The target was a DNA ligase D 3'-phosphoesterase domain-containing protein from Pseudomonadota.

Target sequence: MANKLAKYRAKRDFEKTQEPSGATAVRKAEYPRFVIQKHDASRLHYDLRLEHDGVFKSWAVTKGPSLNPKDKRLAVEVEDHPLDYGDFEGTIPKGEYGGGTVMLWDRGFWLPEGTDDIDAALRKGELKFVLAGDKLQGGWVLVRLKNDRDGSGKRNNWLLIKHKDDWSSSDGDAAVRKEKSVASGRTMQQIADGKGKAPTPFMLSGKHSGAKPDAVWHSNRSDKSASAPPAKKVTAKRKVASKKPGKAPIKKPAVKRVSAARRA

Starting nanobody, numbered sequentially along the chain: EVQLVESGGGLVQAGGSLRLSCAASGFTLSNSITTWYRQAPGKEREWVAAIANYDDTDYADSVKGRFTISRDNSKNTVYLQMNSLKPEDTAVYYCNVLDRLSSKSTSYYWGQGTQVTVSS

The predicted pose of the binder on its target:
């Protein structure tokens, strides 16, 4: 448990943030849960999180899930996340690691398909599963690519593919056009503005459900620069002479990194 | 033979209550995930509520606080208690069951649906 979250914790400053640290106990459940957090960061993406072995196994799906079985959507594997992170909906300031707005876009339960040995499926690079969520249902597969896109050798790139069933559609983007939080009914703009209903808990017990509509997370700014949207770092325009904006211009990424999510 | 049978629908005035039942035969609900959906004519099917066990529930925002999903394992039945009904709740309600045990996509079961009509 603790070792699995070391990377997540190293990227956050919990004294400055309302983002979960993983120290809060989640309620026990007999069925593994999933969450998809829509993250409006430097690049919009959807973080798919599957509960397994006390953590969320996580992928950043850069174009979002498609309901069309013919579509193959890039899913970049990122660090494991704590289970109580599955109730986080809020903002991370621009310029910080993972800056942007985080929405609880979908949630529910998931089950492996064809095998109960999830660790073996992950090592093999092929995980078939079923989602039982508000927005996403039915059969899916994650398949790891043989070649990494950036030559790093890490093999973090997977494809998320919908299986043909009662829940598939030739309109692949039908699900991603559903733009409201399942936890609060809010739009992304309402979350960014800190307005509307607070998200309802799904991972935490009711006595720990103190979520606020205006949750804000502050990351450690001494992290490597790339974190954020430059945001204008306004800074980037005017400061060029005085500072390297640093930021990430080079390794982009993609995505890899999500924020609230990725790192959440 | 595997069957899911919904019942408990009917006509009710706004503000009233109904309890829907989804009774299973030929398999056991205690190791499954049950979801209620509803569909009004000409509209897409809408997710309403789900139960994995007594404490693992979730609800659509439009019904939270008014509807309660529950399961009685001794009767192999899932219920949807619907209170404070509104005309917007008028639809055919369907239960769908996903078998928990290393399920394959063919493990989904659908009921026939039960009509709920809420008059103003």
């Amino acid at each position: 448990m603790a070792n699995k979250l070391a990377k997540y914790r190293a990227k956050r400053d919990f004294e400055k943030t309302q983002e979960p640290s993983g120290a809060t106990a989640v309620r026990k459940a007999e069925y593994p849960r999933f969450v998809i957090q829509k993250h409006d960061a430097s690049r919009l993406h959807y973080d798919l999180r599957l509960e397994h072995d006390g953590v969320f196994k996580s992928w950043a799906v850069t174009k979002g899930p498609s309901l069309n079985p013919k579509d193959k959507r890039l899913a970049v594997e990122v660090e494991d996340h704590p289970l109580d992170y599955g109730d986080f909906e809020g903002t991370i300031p621009k310029g910080e690691y993972g800056g942007g707005t985080v929405m609880l876009w979908d949630r529910g339960f998931w089950l492996p398909e064809g095998t109960d040995d999830i660790d073996a499926a992950l090592r093999k690079g092929e995980l078939k599963f079923v989602l039982a969520g508000d927005k996403l249902q039915g059969g899916w597969v994650l398949v790891r690519l043989k070649n990494d896109r950036d030559g790093s050798g890490k093999r973090n790139n997977w494809l998320l593919i919908k299986h043909k069933d009662d829940w598939s559609s030739s309109d692949g983007d039908a699900a991603v056009r559903k733009e409201k939080s399942v936890a609060s009914g809010r739009t992304m703009q309402q979350i960014a503005d800190g307005k509307g209903k607070a998200p309802t808990p799904f991972m935490l017990s009711g006595k720990h459900s103190g979520a606020k509509p205006d949750a804000v997370w502050h990351s450690n700014r001494s992290d490597k620069s790339a974190s954020a949207p430059p945001a204008k770092k306004v800074t980037a325009k005017r400061k060029v002479a005085s500072k390297k904006p640093g930021k990430a211009p080079i390794k982009k990424p993609a995505v890899k990194r999500v924020s609230a999510a990725r790192r959440a | 033979e595997v069957q899911l049978v919904e019942s408990g629908g009917g006509l009710v005035q706004a503000g009233g209550s109904l309890r829907l039942s989804c009774a299973a035969s030929g398999f056991t609900l205690s190791n499954s995930i049950t979801t209620w959906y509803r569909q009004a004519p000409g509209k897409e099917r809408e997710w309403v509520a789900a139960i994995a066990n007594y404490d693992d529930t979730d609800y659509a925002d439009s019904v939270k606080g008014r509807f309660t999903i529950s399961r009685d394992n001794s009767k192999n039945t899932v219920y949807l208690q619907m209170n404070s009904l509104k005309p917007e709740d008028t639809a055919v309600y369907y239960c769908n069951v996903l078998d928990r045990l290393s399920s394959k996509s063919t493990s989904y079961y659908w009921g026939q649906g039960t009509q709920v009509t809420v008059s103003s």

All structures and effects on binding described here were computed rather than measured.

Round 1 tested S105P in the binder's CDR3, where the serine only grazed the target's E113. Applied to the starting design, the mutation was predicted to disfavor binding. The proline found no stable partner, and the pose shifted, bringing the binder's N53 against the target's E30. These contacts did not explain the loss, though proline may have restricted the loop. The starting design remained the current lead.

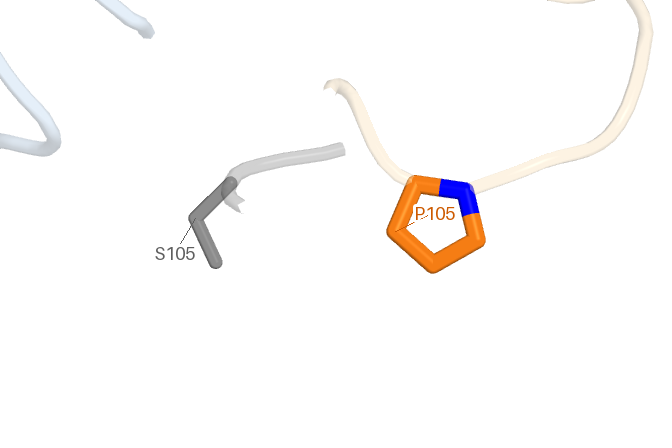
S105P is shown with no target residue near enough to draw, in the close-up colors of gray for old side chains, orange for new and blue for the target. These views use one predicted model apiece and draw its polar contacts as dashes; only those that persist from model to model count as bonds in the text.

Round 2 tried I33L in CDR1. The isoleucine rested against the target's Y31 and F109. The mutation left the binder's predicted hold much looser than the current lead's. No reliable pose emerged, so there were no new contacts to inspect. Leucine matches isoleucine in size but branches farther from the backbone, which suggested that this aromatic patch was sensitive to shape.

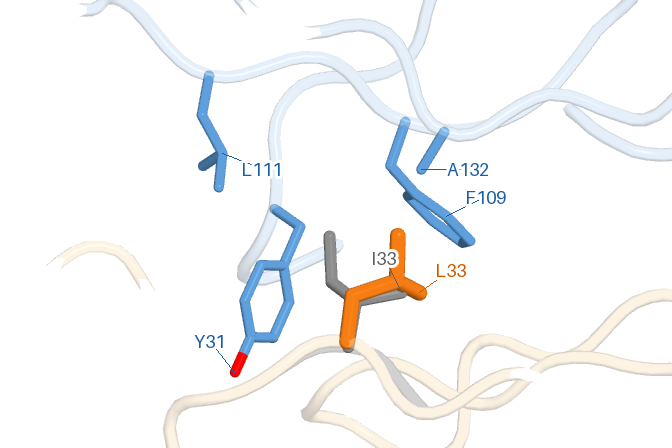
I33L is overlaid on the earlier pose beside the target's Y31, F109, L111 and A132.

In round 3, D56A replaced a CDR2 aspartate that formed a salt bridge with the target's R27 and lay against A29 and F109. In the model, it appeared unfavorable to binding. The pose moved, and the alanine kept only the F109 contact. Losing the charge pair with R27 was the likeliest cost, and the mutation was dropped.

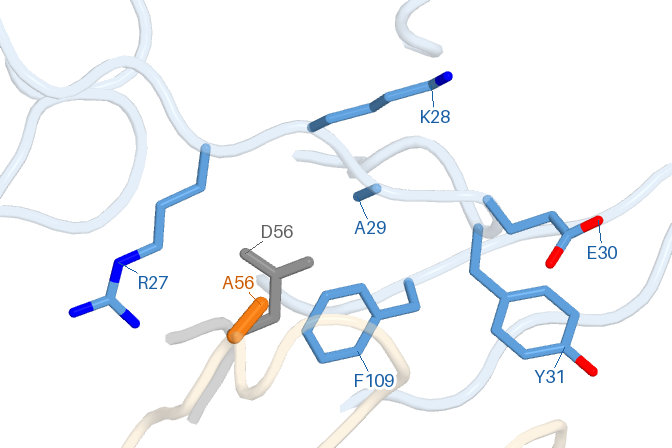
D56A is shown with the target's R27, A29, E30 and F109.

Round 4 combined S30G/A52F/D55R. In CDR1, S30 had no lasting target contact. In CDR2, A52 sat against the target's Y31 and F109, and the backbone of D55 hydrogen-bonded to the target's R27. The variant's predicted affinity sank below that of the current lead.

F52 touched only F109, while G30 and R55 made no persistent contacts. The shifted binder also lost the hydrogen bond from S32 to the target's Y31, along with I33's contact with F109 and D56's with A29. Crowding by the phenylalanine or repulsion between the new arginine and R27 could have contributed, but the mutations were not tested separately.

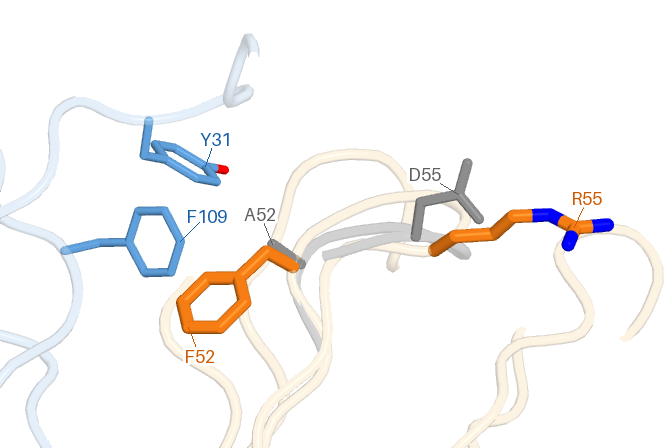
A52F and D55R are shown with the target's Y31 and F109.

Round 5 made the single mutation D55Y, at the CDR2 residue whose backbone bonded to the target's R27. Carrying it, the binder was expected to attach more firmly, and this variant became the current lead. The tyrosine kept the same backbone bond in a shifted pose and added no contact of its own, so the reason for the gain was unclear.

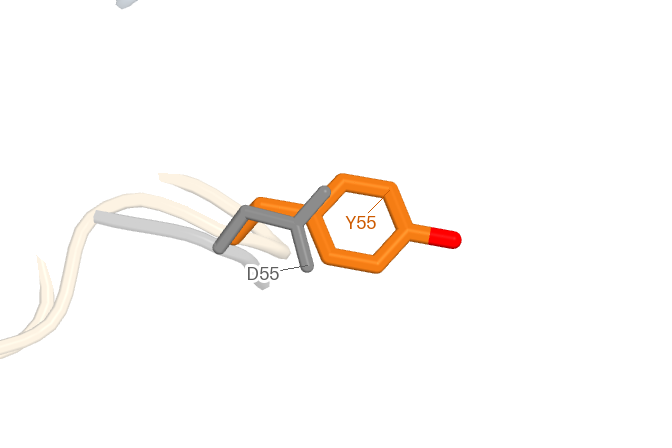
D55Y is shown with no target residue near enough to draw.

Round 6 introduced S103Y in CDR3, where the serine lay against the target's D116 in the current lead. Predicted binding stayed about where it was. The tyrosine spread across the target's G114, T115 and D116 and made a backbone-to-backbone hydrogen bond with G114. As the pose adjusted, however, the binder's K104 lost its own contact with G114. The gains and the loss may have canceled, and the mutation was not kept.

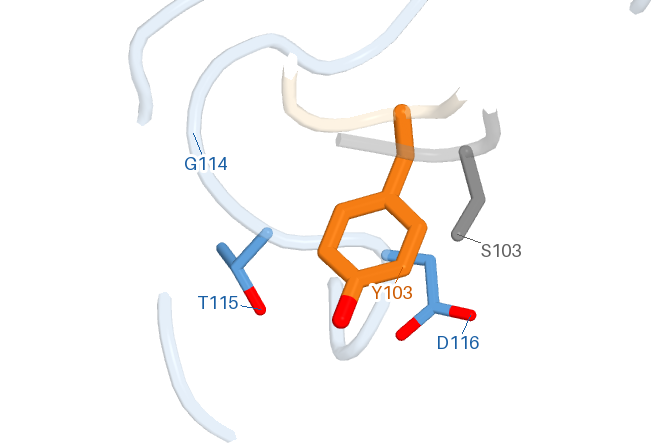
S103Y is shown with the target's G114, T115 and D116.

Round 7 brought together A52H/K104R/Y108F. The binder's A52 adjoined the target's Y31/F109 patch, and K104 touched the target's G114. Y108, in CDR3, leaned on the target's G138 and W167 and hydrogen-bonded to the G138 backbone. Applied to the current lead, the set was predicted to disfavor binding strongly. The complex could not be modelled with confidence. Histidine might have crowded the aromatic patch, and phenylalanine lacks tyrosine's hydrogen-bonding hydroxyl, but no single mutation could be blamed.

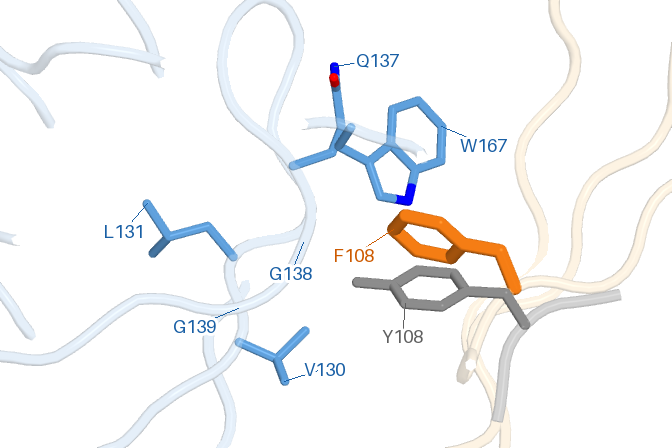
Y108F is overlaid on the earlier pose near the target's V130, G138 and W167.

Round 8 tested S32T in CDR1, where the serine's backbone bonded to the target's Y31. The mutation left the modelled hold on the target essentially as it was. Threonine preserved the bond despite a shift in pose, plausibly because a main-chain interaction could tolerate an extra methyl group. The current lead was unchanged.

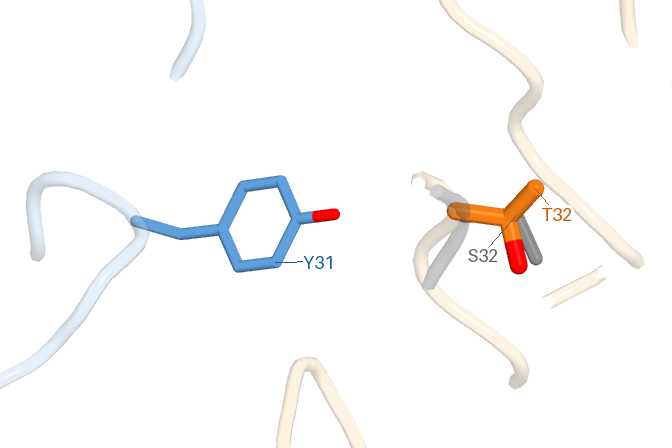
S32T is shown next to the target's Y31.

In round 9, D58H replaced a CDR2 aspartate that paired with the target's R107 and touched F202. The prediction made it highly unfavorable to binding. Histidine retained the F202 contact but lost the salt bridge. In the displaced pose, the binder's D56 also came away from the target's A29 and the E30 backbone, and the binder's D61 left the target's G185. The charge pair with R107 probably helped seat this whole side of the nanobody, something a largely neutral histidine could not do.

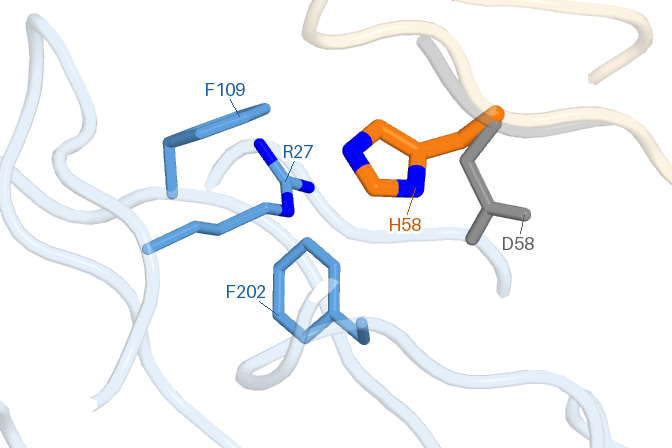
D58H is shown with the target's R27, F109 and F202.

Round 10 tried S103G/K104G/Y108L in CDR3. These residues had touched the target's D116, G114 and G138/W167, respectively. The variant's computed affinity fell far below the current lead's, and no dependable pose was found. Adjacent glycines could have loosened the loop, and leucine offered neither the ring nor the hydroxyl of tyrosine, but this round could not separate those effects.

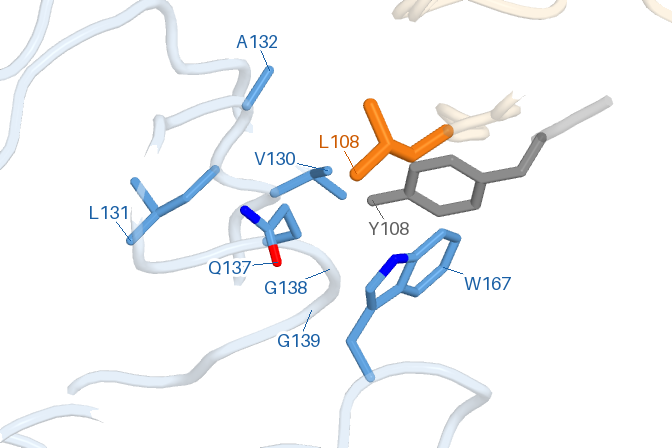
Y108L is shown near the target's V130, G138 and W167.

Round 11 made I33V. In the current lead, this isoleucine contacted the target's A132 as well as Y31 and F109. With valine, the binder was predicted to attach much less firmly. The shorter side chain still met both aromatic rings but no longer reached A132. The pose shifted, separating the binder's A52 from the target's Y31, and D56 from the target's A29 and E30. Removing one carbon seemed enough to leave the site underfilled and unsettle CDR2.

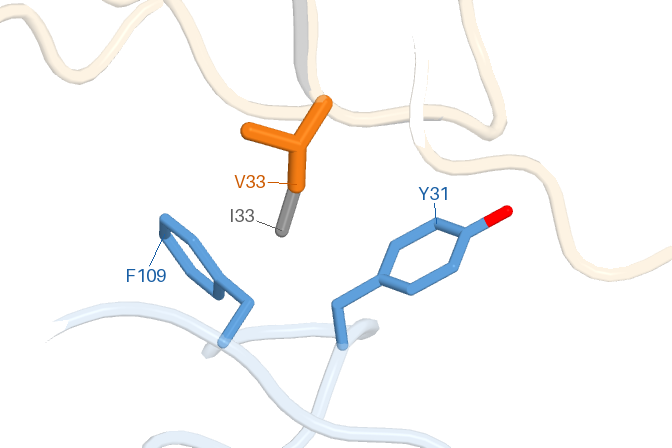
I33V is shown with the target's Y31 and F109.

Round 12 tested I33F at the same site, against the target's Y31, F109 and A132. Predicted binding went down sharply, and the model offered no trustworthy pose. The ring may have been too bulky. Taken with leucine and valine, this suggested that the site needed isoleucine's particular size and branching, beyond simple hydrophobicity.

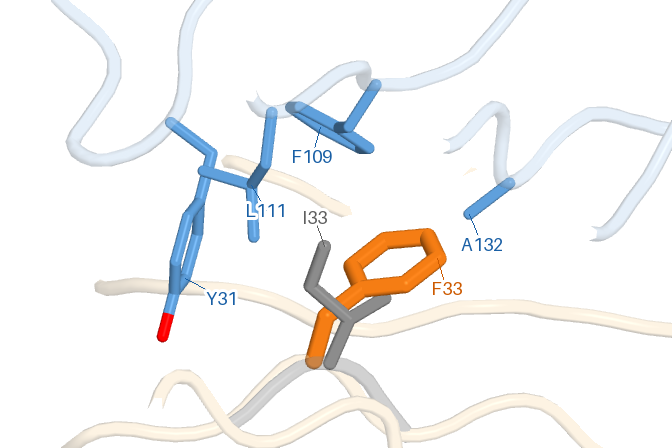
I33F is shown with the target's Y31, F109, L111 and A132.

Round 13 combined S32G/Y55D/K104G, restoring the original aspartate at position 55. The backbones of the binder's S32 and Y55 had bonded to the target's Y31 and R27, respectively, and K104 had rested on G114. Applied to the current lead, the combination was predicted to favor binding, and all three mutations were carried forward.

G32 only brushed the target's Y31, G104 only brushed P112, and D55 had no stable contact. The gains came elsewhere as the pose shifted: the binder's Y37 hydrogen-bonded to the target's W167, and N96 settled against the same tryptophan. The binder's L98 moved from the target's L111 and V130 to A132, while D56 lost its bond to the E30 backbone. The glycines may have let the loops resettle, but credit belonged to the set. Since K104G had also appeared in round 10, it was evidently tolerable in at least some combinations.

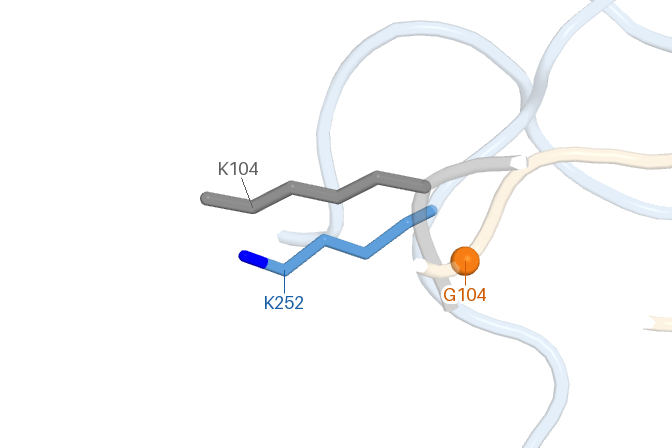
K104G is shown with the target's K252.

Round 14 tested Y108L alone. The tyrosine now lay against the target's D166, W167 and V258 and hydrogen-bonded to both the side chain and backbone of D166. The mutation left the predicted hold far looser than the current lead's, with no credible pose. Leucine could supply neither a flat aromatic face nor side-chain hydrogen bonds, which may also have contributed to the result of round 10.

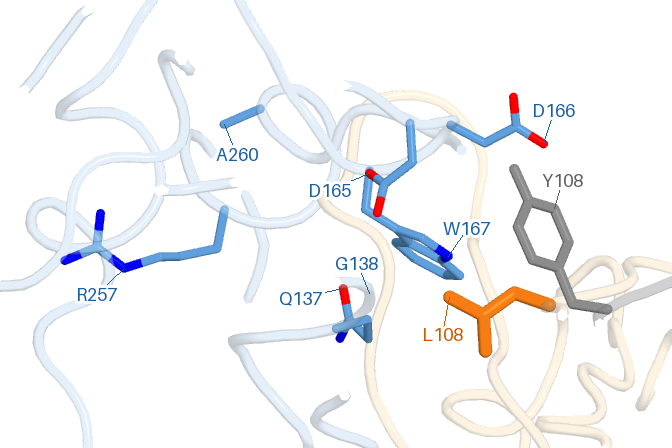
Y108L is shown with the target's D165, D166, W167 and R257.

Round 15 introduced L98Q in CDR3, where the leucine sat against the target's A132. In the model, this appeared very unfavorable to binding. The binder adopted a different pose, with glutamine only skimming the target's L111, V130, L131, A132 and G138. A polar amide was probably a poor match for this nonpolar surface, and leucine was retained.

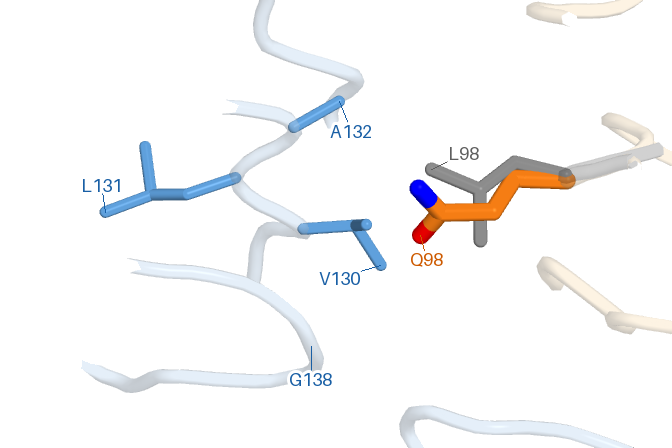
L98Q is shown with the target's V130, L131, A132 and G138.

Round 16 made S105D in CDR3, where the serine lightly touched the target's E113 and R257. The variant's predicted affinity rose above the current lead's, and the mutation was kept. The aspartate formed a salt bridge with R257, which apparently outweighed the nearby like charge of E113. With the accompanying shift, the binder's Y108 gained contact with the target's D165, while the binder's Y54 left the target's E30.

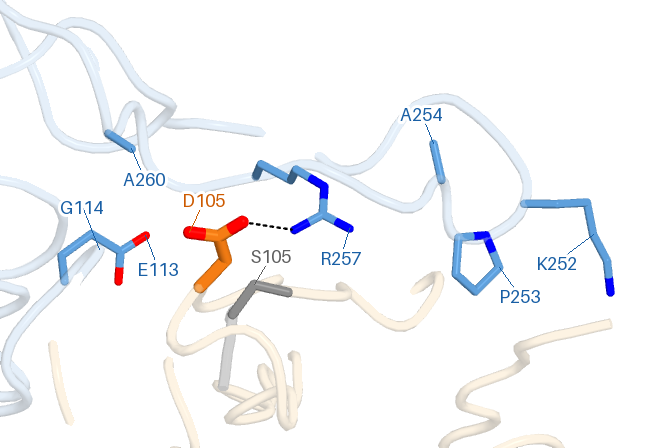
S105D is shown with the target's E113, G114 and R257.

The best design overall was the round 16 variant, which differed from the start by S32G/K104G/S105D. It had a confidently modelled interface and was predicted to bind far better than the starting nanobody.

Final sequence: EVQLVESGGGLVQAGGSLRLSCAASGFTLSNGITTWYRQAPGKEREWVAAIANYDDTDYADSVKGRFTISRDNSKNTVYLQMNSLKPEDTAVYYCNVLDRLSSGDTSYYWGQGTQVTVSS

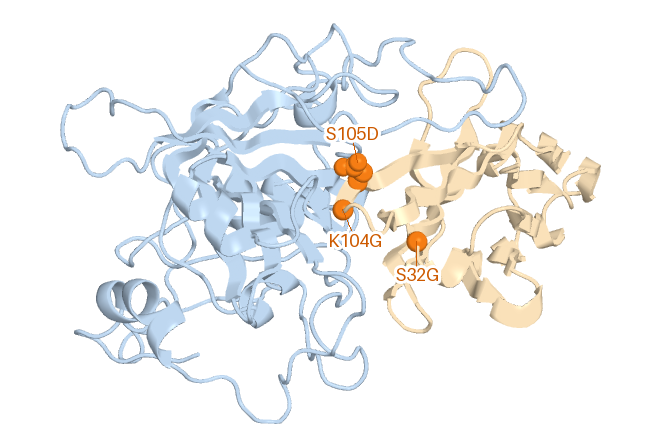
The final complex is shown with the target in pale blue, the binder in pale orange and the side chains that differ from the start as orange spheres.

The predictions favored a binder with closely fitted hydrophobic residues: isoleucine at 33 against the target's Y31, F109 and A132, leucine at 98 against A132, and tyrosine at 108 for packing on W167 and hydrogen bonding to D166. They also favored aspartates at binder positions 56, 58 and 105, facing the target's R27, R107 and R257. Glycines at 32 and 104 helped as part of a set, while position 55 accommodated either tyrosine or aspartate, depending on context.

The changes to avoid, by the same predictions, were resizing or reshaping the binder's I33, making L98 polar, replacing Y108 with leucine, removing the charge at 56 or 58, and placing proline at 105. Larger residues at 52 also looked risky, though they were tested only alongside other mutations.